# Shaping a minibinder for a VOC domain protein

An arginine stands out on one loop of this target, a positive charge on a surface otherwise rich in aspartate and glutamate. The target is a VOC domain-containing protein from Pseudomonadota, possibly a single domain of it, and the binder is a helical miniprotein of 75 residues. All structures and outcomes here come from computation, and none has been measured in a lab.

Target sequence: MLLYVTLGSNDLETAGAFYDRALAPLGLKRRKEDEVEIGYGAEGDVRCRLWVVTPFNREAATIGNGSMVALEAESRAAVDAFHAAALAGGGTDEGAPGLRPFHANFYAAYVRDPDGNKLSAVCERPE

Starting binder: GEEAVKAIYKKAWDALSLYREAREAGDKEGAAYYFNELKKAVVLFEDWFSKNPKAKSNTIVLYKSFYRRVKRVVQ

The binder's first helix faces that arginine, target Arg58, and a target loop carrying Asp34, Glu35 and Val36. Its third helix reaches the same acidic loop and runs along target Asn10 to Glu13. Each mutant of the binder is built on, and compared with, the best design so far, called the reference.

## 1. Arg72Lys

Q: Binder Arg72 forms a salt bridge with target Glu13. What does Arg72Lys do?

A: Predicted binding is about the same, and the reference stays. Lysine keeps the bridge, suggesting that either positive side chain can serve here.

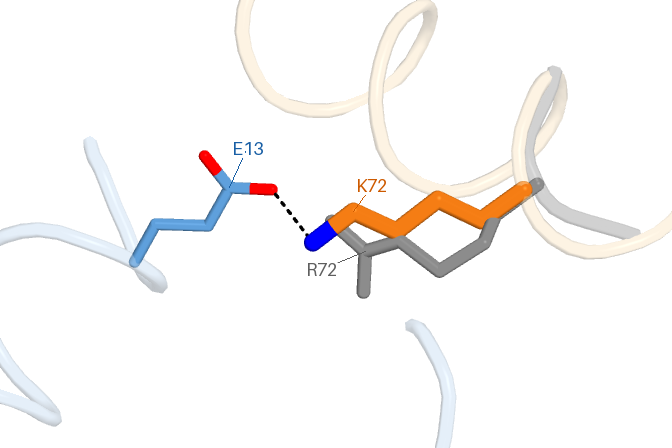
Arg72Lys beside target Glu13, with the old side chain in gray, the new one in orange and the target in blue. Only one of the repeated predictions is pictured each time, with dashes for its possible hydrogen bonds; the text goes by what most predictions agree on, which may be fewer bonds.

## 2. Trp13His/Leu16Glu

Q: Binder Trp13 rests against target Val36, Thr54 and Arg58, and binder Leu16 against target Glu35. How does Trp13His/Leu16Glu fare?

A: Computed binding goes down sharply, and the pair is dropped. No reliable bound arrangement emerges. Histidine offers less surface than tryptophan, and glutamate may repel the acidic loop, so either could be responsible.

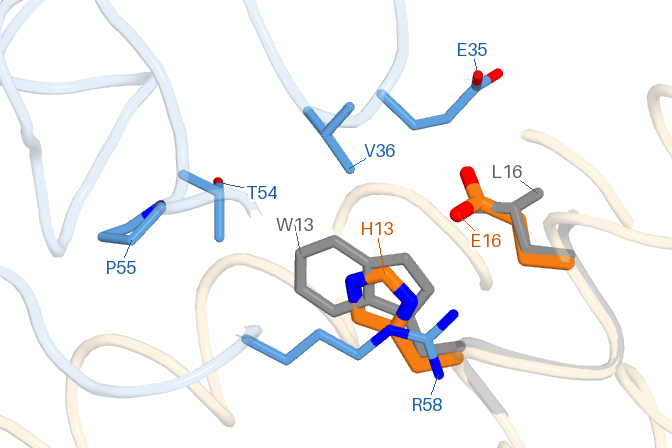
Trp13His/Leu16Glu overlaid on the reference pose, with target Glu35, Val36, Thr54, Pro55 and Arg58.

## 3. Lys10Asp

Q: Binder Lys10 only grazes target Arg58. What happens when Lys10Asp reverses its charge?

A: The mutant is predicted to bind more tightly and becomes the reference. Aspartate also makes little direct contact, so the likely reason is electrostatic: repulsion near the arginine turns into attraction, which acts even across a gap.

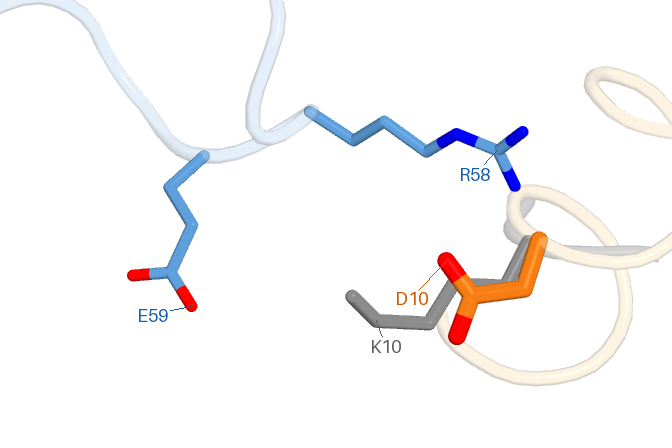
Lys10Asp near target Arg58 and Glu59.

## 4. Trp13Ala/Leu62Gly

Q: Binder Trp13 spans target Val36, Thr54 and Arg58, while binder Leu62 touches target Asn10 and Glu59. What follows from Trp13Ala/Leu62Gly?

A: The modelled interaction gets far weaker, so neither substitution is kept. The binder cannot be placed on the target with confidence. Stripping both side chains probably hollows out the interface, and glycine may also loosen the third helix.

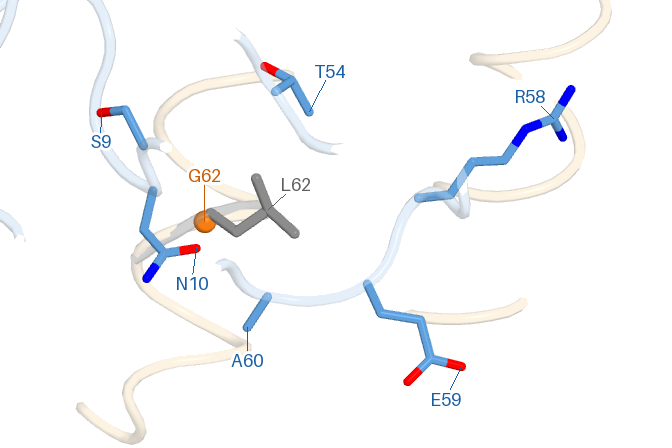
Leu62Gly overlaid on the reference pose, near target Asn10, Thr54, Glu59 and Ala60.

## 5. Phe66Thr

Q: The ring of binder Phe66 lies against target Val36. What is the effect of Phe66Thr?

A: Predicted binding is weaker, and phenylalanine stays. Threonine makes no consistent target contact. Among other shifts, binder Trp13 loses target Thr54 and binder Leu16 loses target Glu35, so the ring may support the packing around it too.

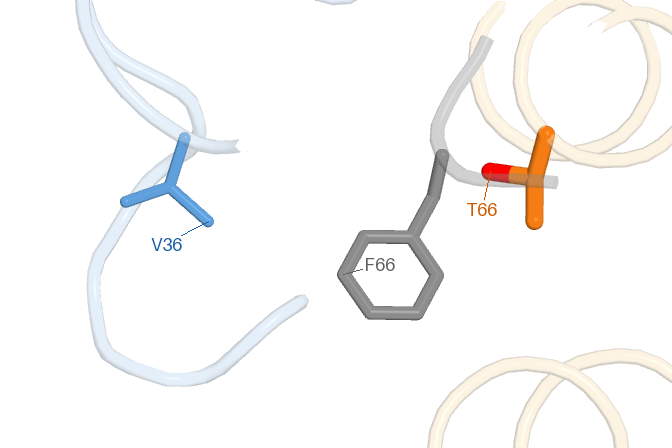
Phe66Thr beside target Val36.

## 6. Leu62Phe

Q: Binder Leu62 sits against target Asn10 and Glu59. How does the site respond to Leu62Phe?

A: Computed binding goes down, leaving the reference in place. The ring keeps both partners and adds target Thr54, Pro55, Arg58 and Ala60, but binder Val61 loses target Asn10 and binder Phe66 loses target Val36. The extra bulk seems to gain contacts at its neighbours' expense.

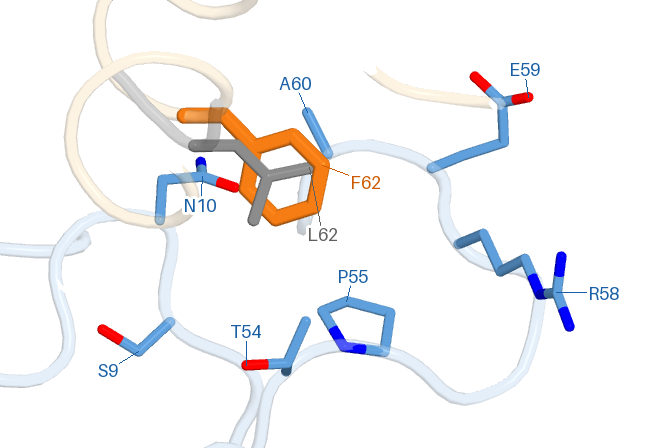
Leu62Phe among target Asn10, Thr54, Pro55, Arg58, Glu59 and Ala60.

## 7. Phe66Tyr

Q: Phe66Tyr adds a hydroxyl to the binder ring that meets target Val36. Does it matter?

A: This mutant is predicted to bind more weakly and is set aside. Tyrosine still touches the valine, so the contacts do not explain the result. One possibility is that a polar group is costly in this spot.

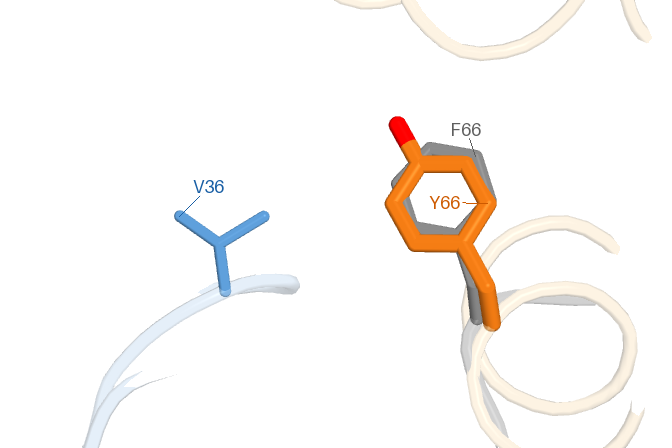
Phe66Tyr beside target Val36.

## 8. Trp13Leu/Ser65Tyr

Q: Binder Trp13 covers target Val36, Thr54 and Arg58. Binder Ser65 touches target Asp11 and hydrogen-bonds to the backbone of target Leu12. What does Trp13Leu/Ser65Tyr do?

A: Predicted binding is much weaker, and the reference holds. Leucine misses target Thr54, and tyrosine lacks serine's hydrogen bond. Binder Tyr9 also loses its bond to the backbone of target Arg58. Shrinking one side chain while enlarging the other may unseat both helices.

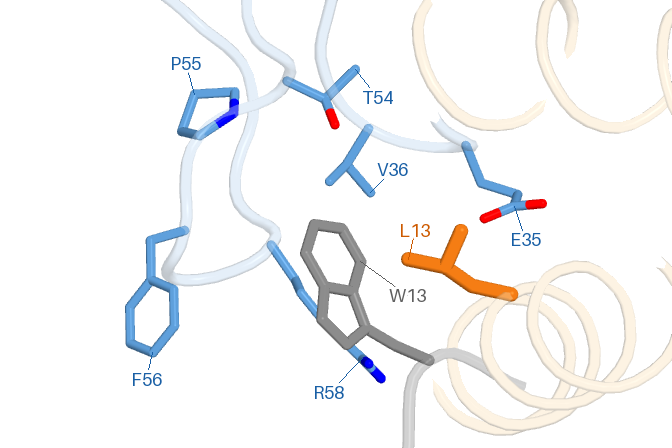
Trp13Leu with target Glu35, Val36, Thr54 and Arg58.

## 9. Ser65Thr

Q: Binder Ser65 hydrogen-bonds to the target backbone at Leu12. What comes of Ser65Thr, which adds a methyl group?

A: The modelled interaction gets weaker, so serine remains. Threonine touches target Asp11 and Leu12, but the hydrogen bond is gone. Its branched side chain probably keeps the hydroxyl from lining up with the backbone.

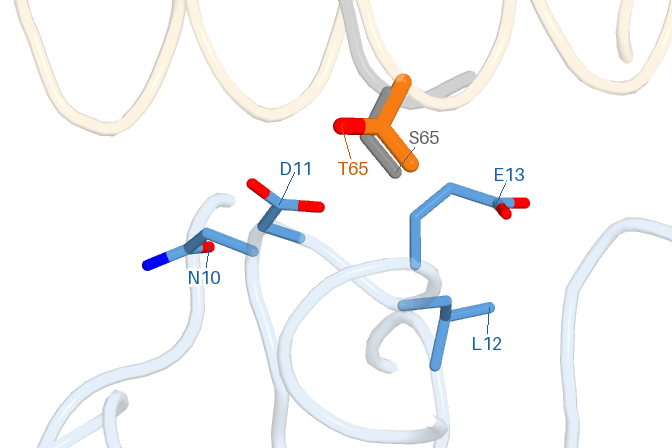
Ser65Thr alongside target Asn10, Asp11, Leu12 and Glu13.

## 10. Tyr9His/Arg20Glu

Q: Binder Tyr9 lies against target Arg58 and hydrogen-bonds to its backbone, while binder Arg20 forms salt bridges with target Asp34 and Glu35. How does Tyr9His/Arg20Glu compare?

A: Computed binding goes down steeply, and the mutant is discarded. The prediction finds no dependable placement for it. Glutamate facing an acidic loop is a plausible cause, though the smaller ring at binder position 9 may contribute.

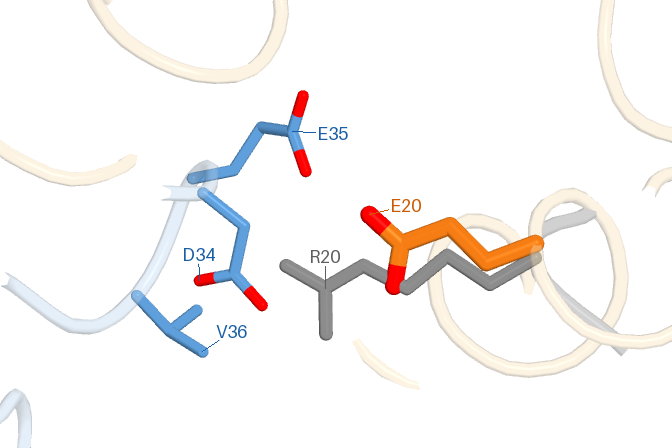
Arg20Glu overlaid on the reference pose, with target Asp34, Glu35 and Val36.

## 11. Asp10Trp/Leu62His

Q: Binder Asp10 just brushes target Arg58, and binder Leu62 meets target Asn10 and Glu59. What happens with Asp10Trp/Leu62His?

A: Predicted binding is weaker, and neither substitution carries forward. Tryptophan leans on the arginine and histidine hydrogen-bonds to target Asn10, but binder Phe66 loses target Val36 and binder Arg69 loses its bridge to target Glu33. The missing negative charge, a ring in leucine's place, or both may outweigh the gains.

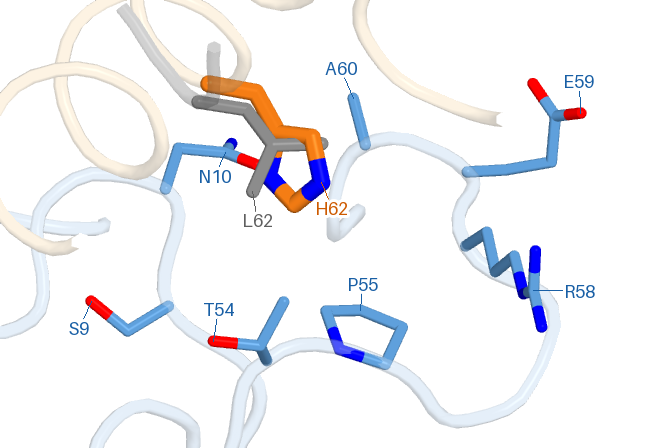
Leu62His among target Asn10, Thr54, Glu59 and Ala60.

## 12. Arg20His/Asn58Lys

Q: Binder Arg20 pairs with target Asp34 and Glu35, while binder Asn58 hardly reaches target Asn10 and Ala60. What is the effect of Arg20His/Asn58Lys?

A: Computed binding goes up, making this the reference. Histidine trades the salt bridges for a hydrogen bond to target Glu35, and lysine stays at the fringe. Binder Asp10 gains a backbone hydrogen bond with target Arg58, and binder Arg69 takes over from Arg68 in bridging to target Glu13. The helices may settle better, but the contacts single out neither substitution.

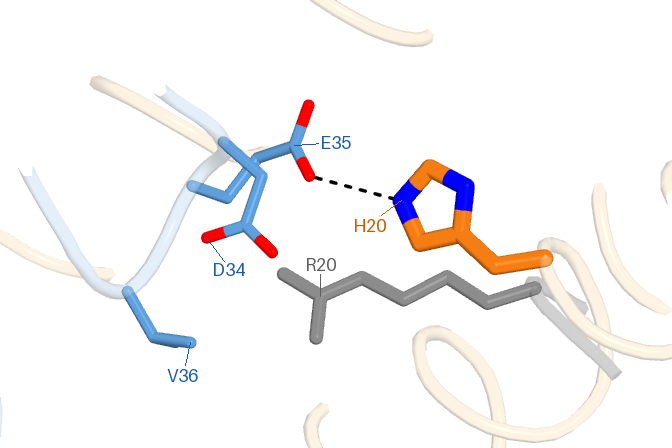
Arg20His beside target Asp34, Glu35 and Val36.

## 13. Lys58His/Arg72Tyr

Q: Binder Lys58 skims target Asn10, Ala60 and Ala61, and binder Arg72 bridges to target Glu13. How does Lys58His/Arg72Tyr fare?

A: It is predicted to bind more weakly, so the reference stands. Histidine remains peripheral, and tyrosine finds no lasting partner. Although binder Arg68 regains target Glu13, giving up two positive charges near an acidic surface probably hurts.

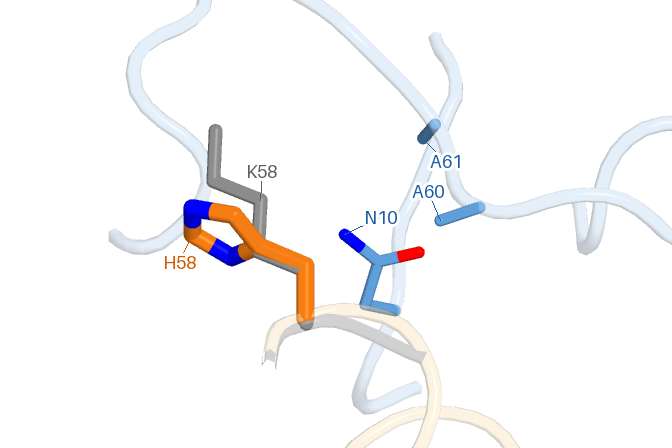
Lys58His near target Asn10, Ala60 and Ala61.

## 14. Tyr9Phe/Trp13Tyr

Q: Binder Tyr9 and Trp13 both lie against target Arg58, with the tryptophan also reaching target Val36 and Thr54. What does Tyr9Phe/Trp13Tyr do?

A: The modelled interaction holds about level, and the reference is unchanged. Both new rings touch the arginine and tyrosine still meets the valine, though the pair gives up the threonine contact and the hydrogen bond to the arginine's backbone. Aromatic packing may matter more here than those details.

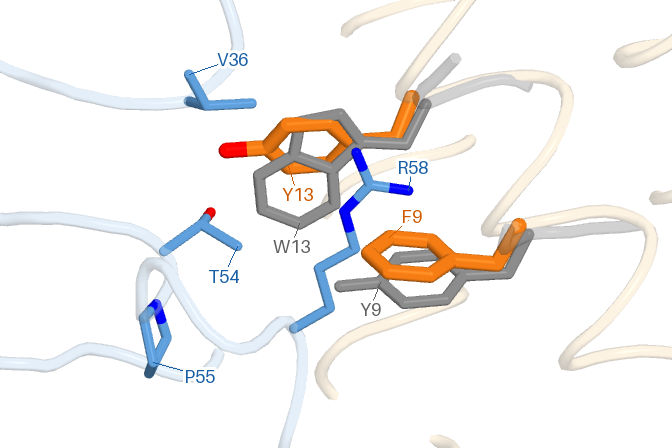
Tyr9Phe/Trp13Tyr with target Val36, Thr54, Pro55 and Arg58.

## 15. Leu16Arg/Val73Leu

Q: Binder Leu16 and Val73 touch target Glu35 from different helices. What comes of Leu16Arg/Val73Leu?

A: Predicted binding is stronger, and both substitutions join the reference. Arginine forms salt bridges with target Asp34 and Glu35 and lies against target Val36, while the new leucine keeps the glutamate contact. Matching the loop's charge is a likely reason, though neither substitution is tested alone.

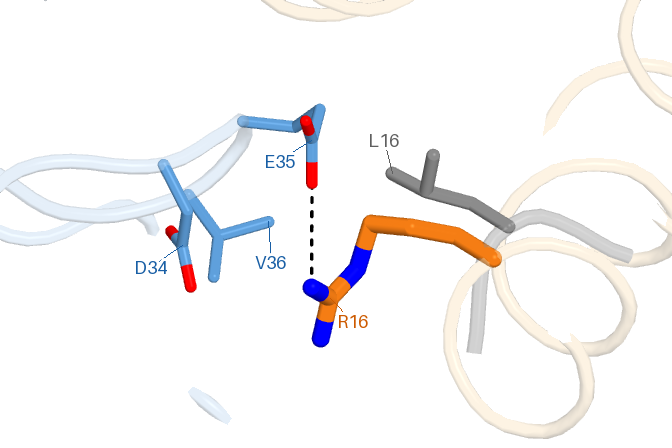
Leu16Arg beside target Asp34, Glu35 and Val36.

## 16. Asp10Glu

Q: Binder Asp10 now meets target Arg58 through a salt bridge and a backbone hydrogen bond. What happens when Asp10Glu lengthens it?

A: Computed binding is essentially unchanged, so aspartate stays. Glutamate keeps the bridge, loses the hydrogen bond and comes close to the like charge of target Glu59. Negative charge appears to count for more than length.

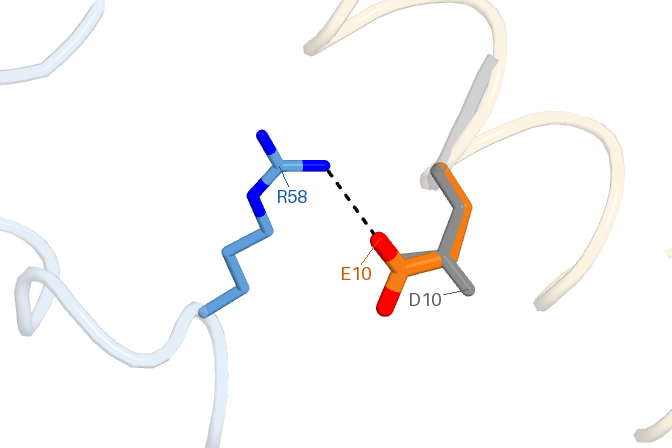
Asp10Glu beside target Arg58.

## What this target wants

The best design overall is mutant 15, which carries Lys10Asp/Leu16Arg/Arg20His/Asn58Lys/Val73Leu. It is predicted to bind far more tightly than the starting binder, with a confidently modelled interface.

Final binder: GEEAVKAIYDKAWDARSLYHEAREAGDKEGAAYYFNELKKAVVLFEDWFSKNPKAKSKTIVLYKSFYRRVKRLVQ

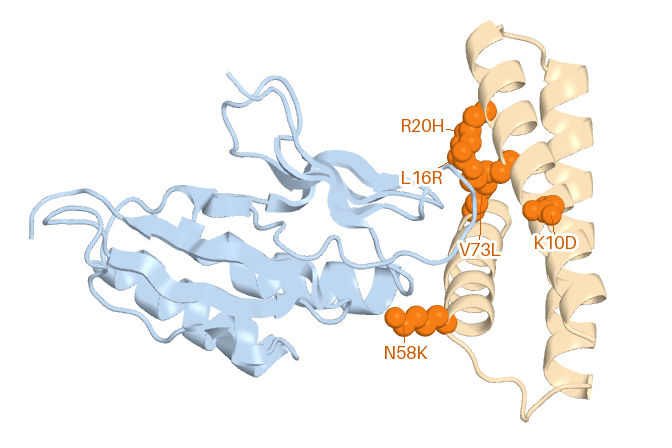
The final complex, with the target in pale blue, the binder in pale orange and side chains that differ from the start as orange spheres.

Around target Arg58, the predictions favor large aromatic rings at binder positions 9 and 13 and an acid at position 10. Binder Asp14 also bridges to that arginine but is never varied. Toward the target's acids, the favored design offers positive charge: binder Arg16 meets target Asp34 and Glu35, and arginine or lysine at binder position 72 meets target Glu13. Binder Arg69, also untested, links target Glu13 and Glu33, while binder His20 and Leu73 flank target Glu35.

In the middle of the third helix, the predictions favor a close fit, with binder Leu62, Ser65 and Phe66 outranking every replacement tried. They argue against a ring at binder position 62, extra bulk at 65 and a hydroxyl at 66. On the less certain evidence of paired substitutions, they also discourage histidine, leucine or alanine at binder position 13, glycine at 62, and glutamate at 16 or 20, where it faces the target's acidic loop.